Side-chain recognition between a minibinder and FrmR

The target is the transcriptional repressor FrmR from Pseudomonadota: MPSTPEEKKKVLTRVRRIRGQIDALERSLEGDAECRAILQQIAAVRGAANGLMAEVLESHIRERLTEMTATAAKSANPLTTLLNWFEPILNS

The starting design is a 68-residue minibinder: SFLFYITVAVLSIAKKARAEGASRIYLKIILALLKRLRERLEERSEPRAKELLKKVKKAIREVEEDLS

Co-folded model of the target and the binder:
């Protein structure tokens, strides 16, 4: 989860872009858009969603690393904790 | 795969941390994460996993050099 107002703003900007892309896709489907154009729009939405995923993950991992550094690196299993938390969500 | 998204994110974090002169403790934690990602990527056979494994191995060497 984005932990600062600036990180939250960046994530929301990406979300709003995706919303606009979905709106444009809907309009294309309501009209007479060619199949190639529709597929290109779907691919763009998928790419934007992948970018959003990566940005949220980087923000979360960076925050976790900062917390571990602040506690003098006594944490035992940072990767296991991160993978256990995220892996089931993505696979469900 | 979630593993691949995490790998890309940790590689980005490692690159930024090195460029910014992050603390020794921060780099040691990053190194531990990279080594665990290397192990998990070595279990996979996808072309993407092989591509990322090369990047992770390079990042490990670079962080180890910074810490030496």
């Amino acid at each position: 989860m984005p932990s600062t107002p600036e990180e939250k703003k960046k994530v929301l900007t990406r979300v709003r872009r995706i919303r606009g892309q979905i709106d444009a896709l809907e309009r294309s489907l309501e009209g007479d858009a060619e199949c190639r154009a529709i597929l290109q729009q779907i691919a763009a939405v998928r790419g934007a969603a992948n970018g959003l995923m990566a940005e949220v993950l980087e923000s979360h991992i960076r925050e976790r690393l900062t917390e571990m550094t602040a506690t003098a690196a006594k944490s035992a299993n940072p990767l296991t904790t991160l993978l256990n938390w995220f892996e089931p969500i993505l696979n469900s | 795969s979630f593993l691949f998204y995490i790998t890309v994110a940790v590689l980005s974090i490692a690159k930024k941390a090195r460029a910014e002169g992050a603390s020794r403790i921060y780099l040691k934690i990053i190194l531990a994460l990279l080594k665990r990602l290397r192990e998990r990527l070595e279990e996979r056979s996808e072309p993407r996993a092989k591509e990322l494994l090369k990047k992770v191995k390079k990042a490990i060497r670079e962080v180890e050099e910074d810490l030496s």

The site is a largely helical surface of FrmR, where nonpolar M53, L57, I61, L65 and M68 lie alongside charged E58, R62 and E87. The binder's first helix runs along target residues N50 to L65, while its second meets L65, M68, T69 and E87. All structures and affinity changes described here are computed from modelled interfaces, not measured. Each mutant is made by editing the running best, which is initially the starting design.

1. The edit I to F at position 6, in the first helix, leaves predicted affinity about the same. Isoleucine only grazes target L57 and I61, whereas phenylalanine rests against I61, F86, I89 and L90. Binder Y5 and V10 lose contact with target L57 and I61 respectively, which may cancel the gain. I6 stays.

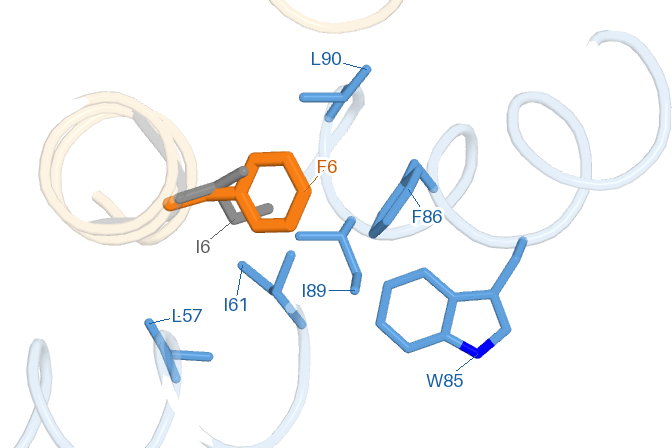
I to F at position 6 beside target L57, I61, F86, I89 and L90, with the old binder overlaid on the new pose, the old side chain gray, the new one orange and target residues blue. In every panel, a dashed line is a polar contact in that particular model; only those that persist from model to model count as bonds in the text.

2. Changing I to R at position 13, in the first helix, is expected to reduce affinity. Isoleucine nestles among target E58, I61, R62 and L65, and the arginine cannot be placed reliably. A charge plausibly sits poorly against I61 and L65, even with an acid nearby. I13 is retained.

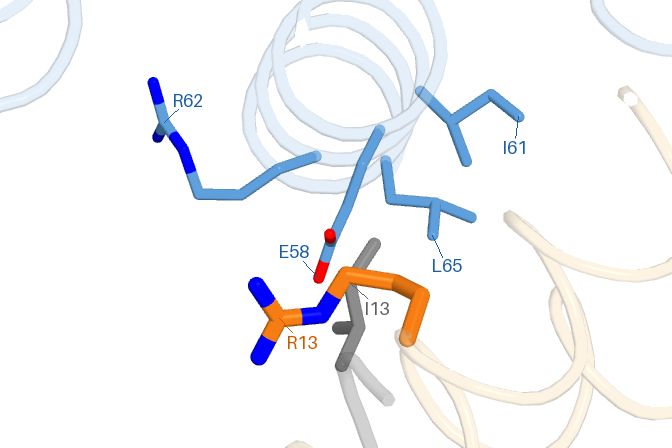
I to R at position 13, with target E58, I61, R62 and L65.

3. This mutant combines Y to P at position 5 with R to T at position 36, and predicted affinity is higher. Early in the first helix, where proline is usually tolerated, P5 keeps contact with target M53 and L57 but gives up tyrosine's hydrogen bond to N50. In the second helix, T36 meets target L83 and F86, where arginine had no stable partner. Binder I6 and V8 settle onto target L57 and A54, while binder V10 leaves target I61. This comparison cannot separate the two edits, and both enter the running best.

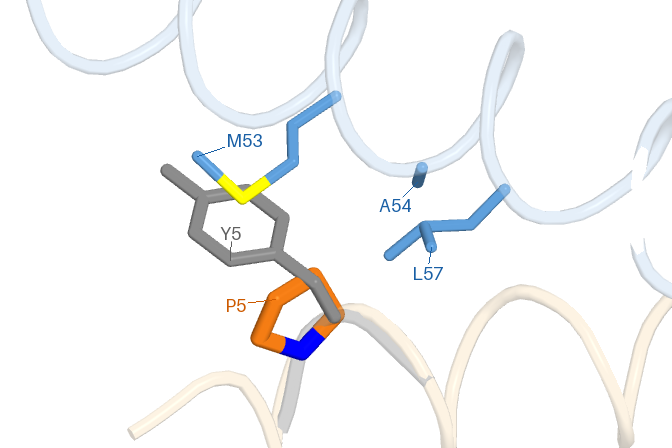
Y to P at position 5 near target M53, A54 and L57, with the old binder overlaid on the new pose.

4. Pairing I to V at position 6 with L to F at position 33 has little effect on predicted affinity. Valine keeps target L57 and L90 but loses F86 and I89. In the second helix, phenylalanine keeps target L82 and F86 but loses L65. Binder V10 regains target I61, perhaps compensating. Neither edit is kept.

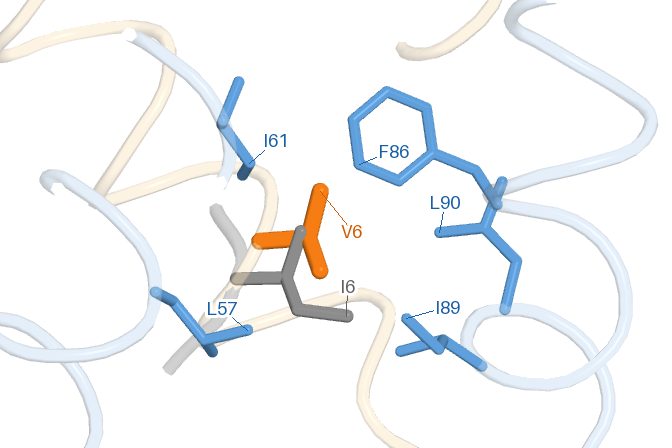
I to V at position 6, with target L57, I61, F86, I89 and L90.

5. With R to I at position 40, in the second helix, predicted affinity is lower. Both side chains lie against target L90, but only arginine hydrogen-bonds to N91. The position appears to need polar reach as well as nonpolar contact, and R40 stays.

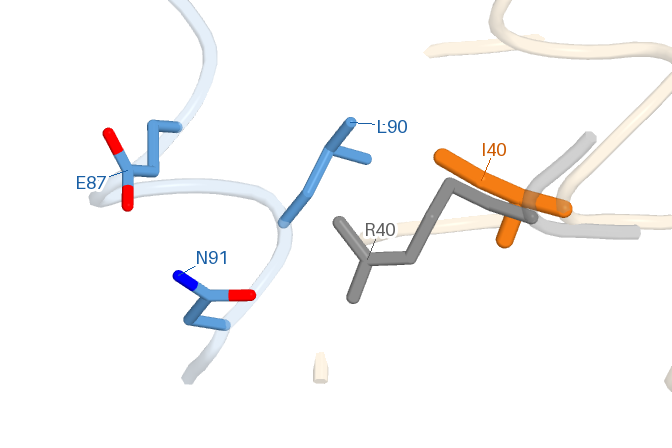
R to I at position 40, with target E87, L90 and N91.

6. The edit K to D at position 16, in the first helix, is expected to reduce affinity. Lysine forms a salt bridge with target E58 while lying near the positive K10 and R62. Aspartate bridges to target R62 instead, but brings a negative charge close to E58. Pairing with E58 seems the more valuable arrangement, and K16 remains.

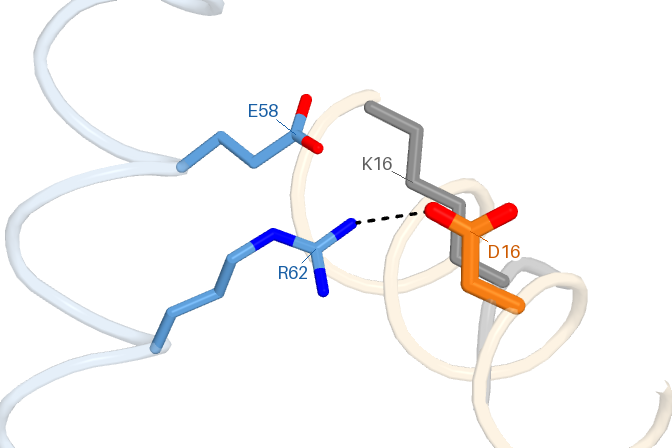
K to D at position 16, with target E58 and R62.

7. When A to H at position 9 accompanies L to V at position 33, predicted affinity is much lower. In the running best, A9 on the first helix touches target L57 and E58, and binder L33 touches target L65, L82 and F86. Neither replacement has a dependable modelled position. Histidine may crowd the interface and valine may leave a gap, but their effects cannot be separated. Both are dropped.

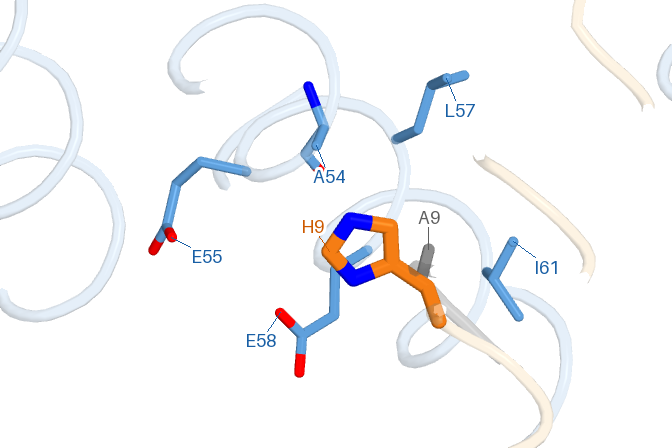
A to H at position 9, with target A54, E55, L57, E58 and I61.

8. Changing I to W at position 13 is expected to reduce affinity sharply. Isoleucine fits among target E58, I61, R62 and L65, while the placement of tryptophan is uncertain. Together with the arginine mutant, this suggests a space that accepts large side chains poorly, charged or not. The running best is unchanged.

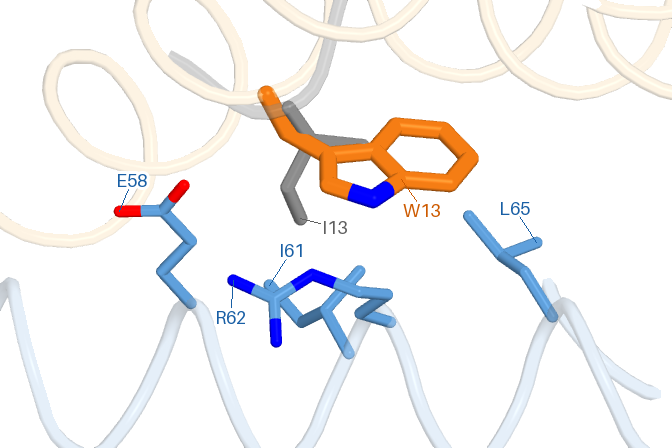
I to W at position 13, with target E58, I61, R62 and L65.

9. The mutant carrying A to I at position 9 and I to L at position 13 has lower predicted affinity. Like alanine, I9 contacts target L57 and E58, but binder L13 trades isoleucine's close fit for glancing contact with target I61 and L65. Binder V8 also leaves target A54, and binder S12 loses its hydrogen bond to target E58. Extra bulk at 9, altered branching at 13, or both may unseat the first helix. Neither edit is carried forward.

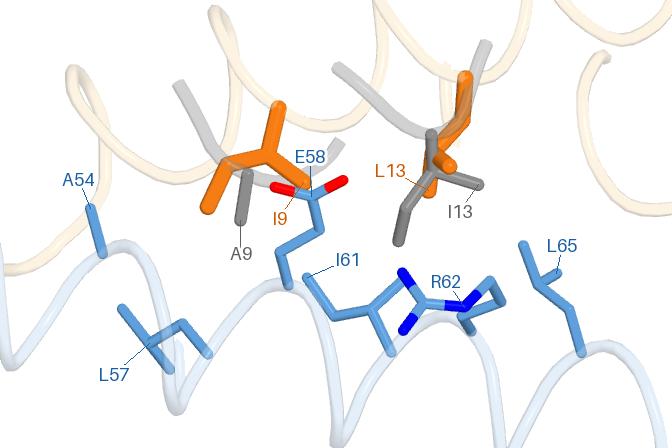
A to I at position 9 and I to L at position 13, with target A54, L57, E58, I61, R62 and L65.

10. The edit T to R at position 36 is expected to enhance affinity. Threonine's contacts with target L83 and F86 give way to a salt bridge with E87, a likely source of the gain, and binder F2 now meets target S92. R36 joins the running best. Since this restores the starting residue, the design differs from the start only by P5, which points to proline as the helpful edit in mutant 3.

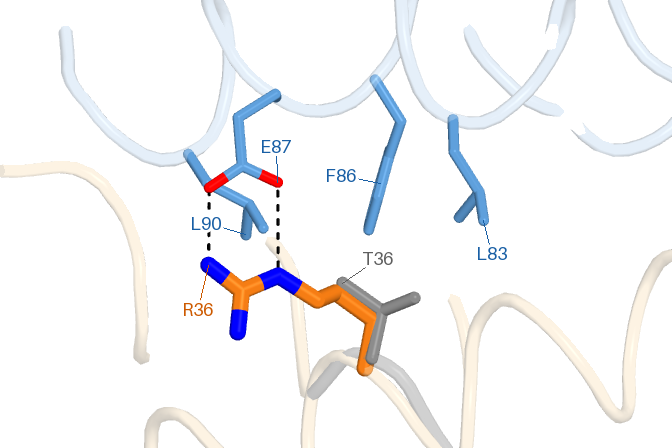
T to R at position 36, with target L83, F86, E87 and L90.

11. After V to A at position 10, in the first helix, predicted affinity is far lower. Valine presses against target F86, whereas alanine makes no lasting contact. Binder F2 loses both its packing and its backbone hydrogen bond with target S92, and binder P5 leaves target A54, although binder I13 gains contact with target L65. Valine may therefore help seat the whole start of the helix. It is retained.

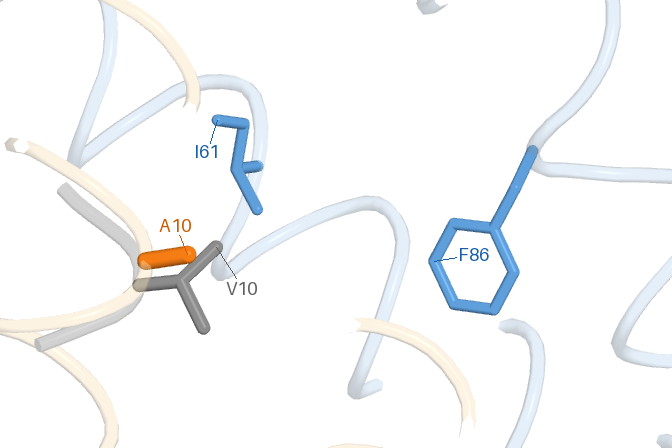
V to A at position 10, with target I61 and F86.

12. Changing I to L at position 29, in the second helix, gives higher predicted affinity. Leucine preserves the contacts with target L65 and L82 and adds M68 and P78. Binder I13, I25 and R36 also gain packing against target L65, A72 and F86 respectively. Moving the branch one carbon farther from the backbone seems to suit this nonpolar patch, and L29 is carried forward.

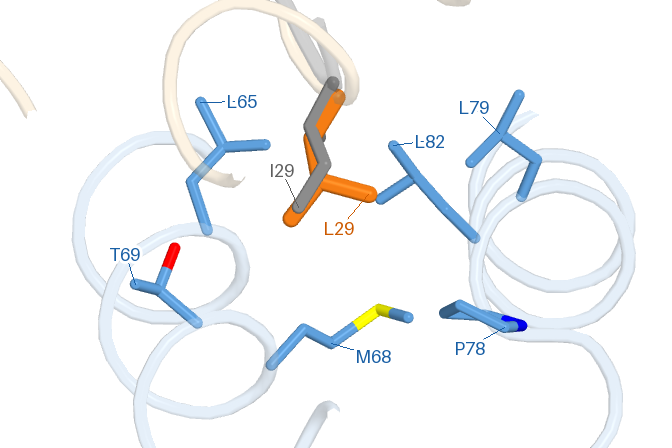
I to L at position 29, with target L65, M68, P78 and L82.

13. The edit I to A at position 6 is expected to enhance affinity. Isoleucine lies against target L57, F86, I89 and L90, which alanine merely brushes. Elsewhere, binder F2 and L37 gain target I89 and L90, while binder L29 and R36 lose target P78 and F86. A small residue may let its neighbors settle, but phenylalanine is tolerated in mutant 1, so the contacts do not fully explain the result. A6 enters the running best.

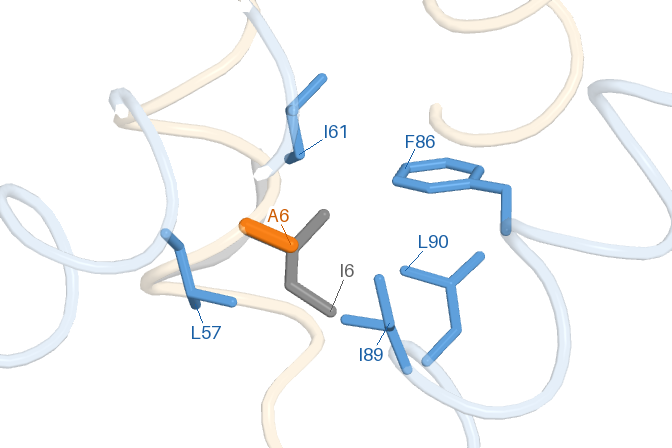
I to A at position 6, with target L57, I61, F86, I89 and L90.

14. With Y to E at position 26, in the second helix, predicted affinity is essentially unchanged. Tyrosine leans on target L65, while glutamate only skims T69. Binder L29 regains target P78 as binder V10 loses target I61. The ring's contact appears dispensable, but Y26 stays.

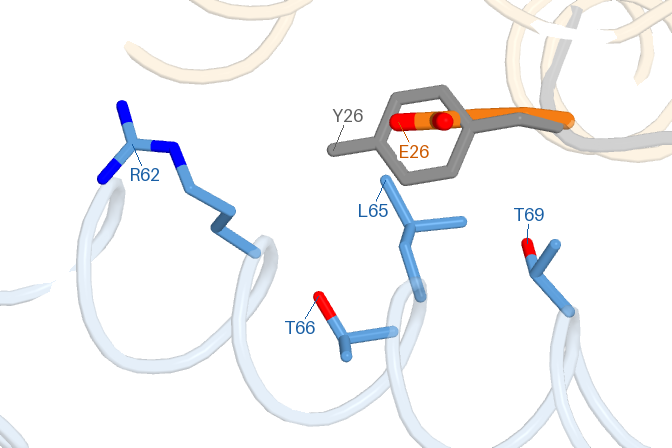
Y to E at position 26, with target R62, L65, T66 and T69.

15. Changing L to V at position 3, in the first helix, is not expected to alter affinity appreciably. Valine makes firmer contact with target L90 than leucine does, apparently to little benefit. L3 is kept.

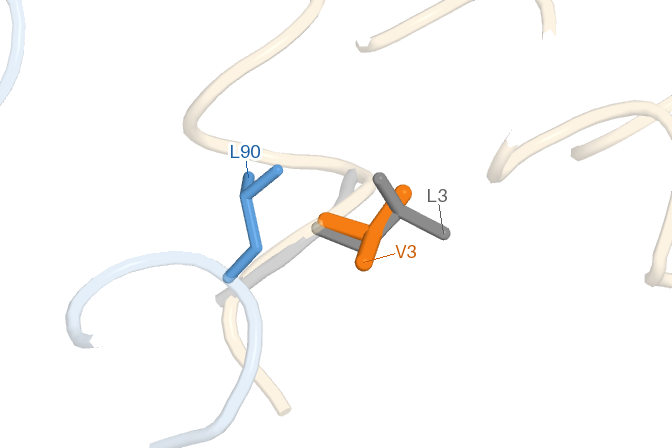
L to V at position 3, with target L90.

16. The edit F to H at position 2, in the N-terminal loop, yields similar predicted affinity. Histidine retains contact with target M53 and I89 and the backbone hydrogen bond to S92, though it no longer lies against that serine. Binder V10 also loses target I61. Either ring seems adequate, and F2 remains.

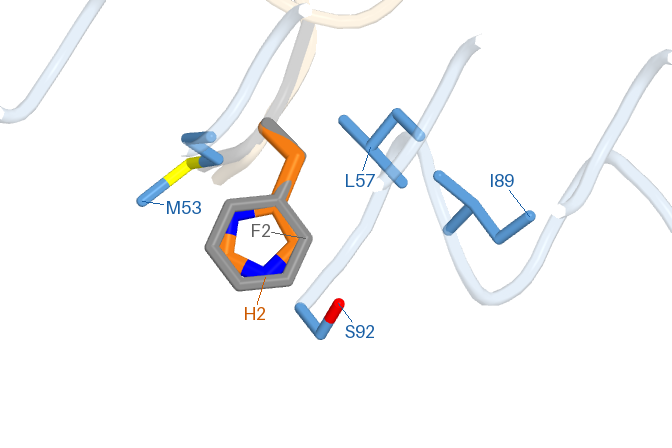
F to H at position 2, with target M53, L57, I89 and S92.

17. For R to K at position 36, predicted affinity holds about level. Lysine, like arginine, touches target L83 and forms a salt bridge with E87, and it adds contact with F86. The shared positive charge probably matters more than the group that carries it. R36 stays.

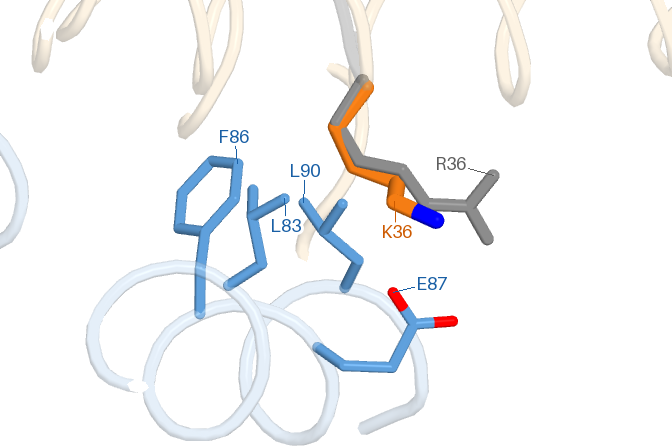
R to K at position 36, with target L83, F86, E87 and L90.

The best design overall is mutant 13, whose predicted affinity is far higher than that of the start. It carries Y to P at position 5, I to A at position 6 and I to L at position 29.

Its sequence is: SFLFPATVAVLSIAKKARAEGASRIYLKLILALLKRLRERLEERSEPRAKELLKKVKKAIREVEEDLS

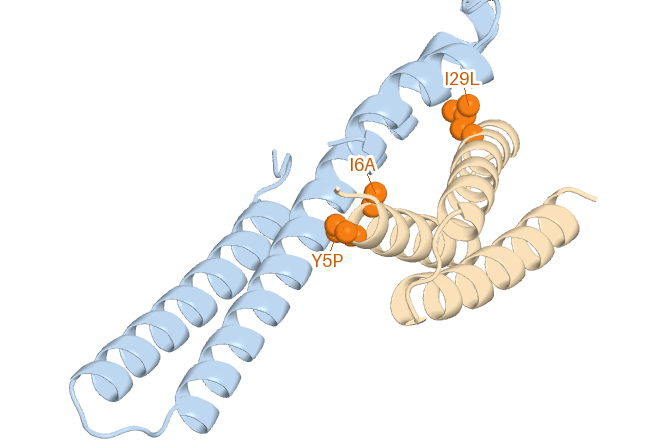
The whole final complex, with the target pale blue, the binder pale orange and the side chains that differ from the start as orange spheres.

Against FrmR, the predictions favor two helices with closely fitted nonpolar side chains and well-placed positive charges. On the first helix, they prefer proline at 5 against target M53, A54 and L57, alanine at 6, valine at 10 against target I61 and F86, and isoleucine at 13 against target I61 and L65. On the second, leucine at 29 fits target L65, M68 and L82, with binder L33 and L37 extending the nonpolar face toward target F86 and L90. Around this core, the favored residues are lysine at 16 for target E58, arginine or lysine at 36 for target E87, and arginine at 40 for target E87 and N91.

Binder positions 2, 3 and 26 tolerate the replacements tried. The predictions argue against a large or charged residue at 13, shrinking 10 to alanine, an acid at 16 and a shorter nonpolar residue at 40. They also suggest keeping 9 small, although that evidence comes only from paired edits.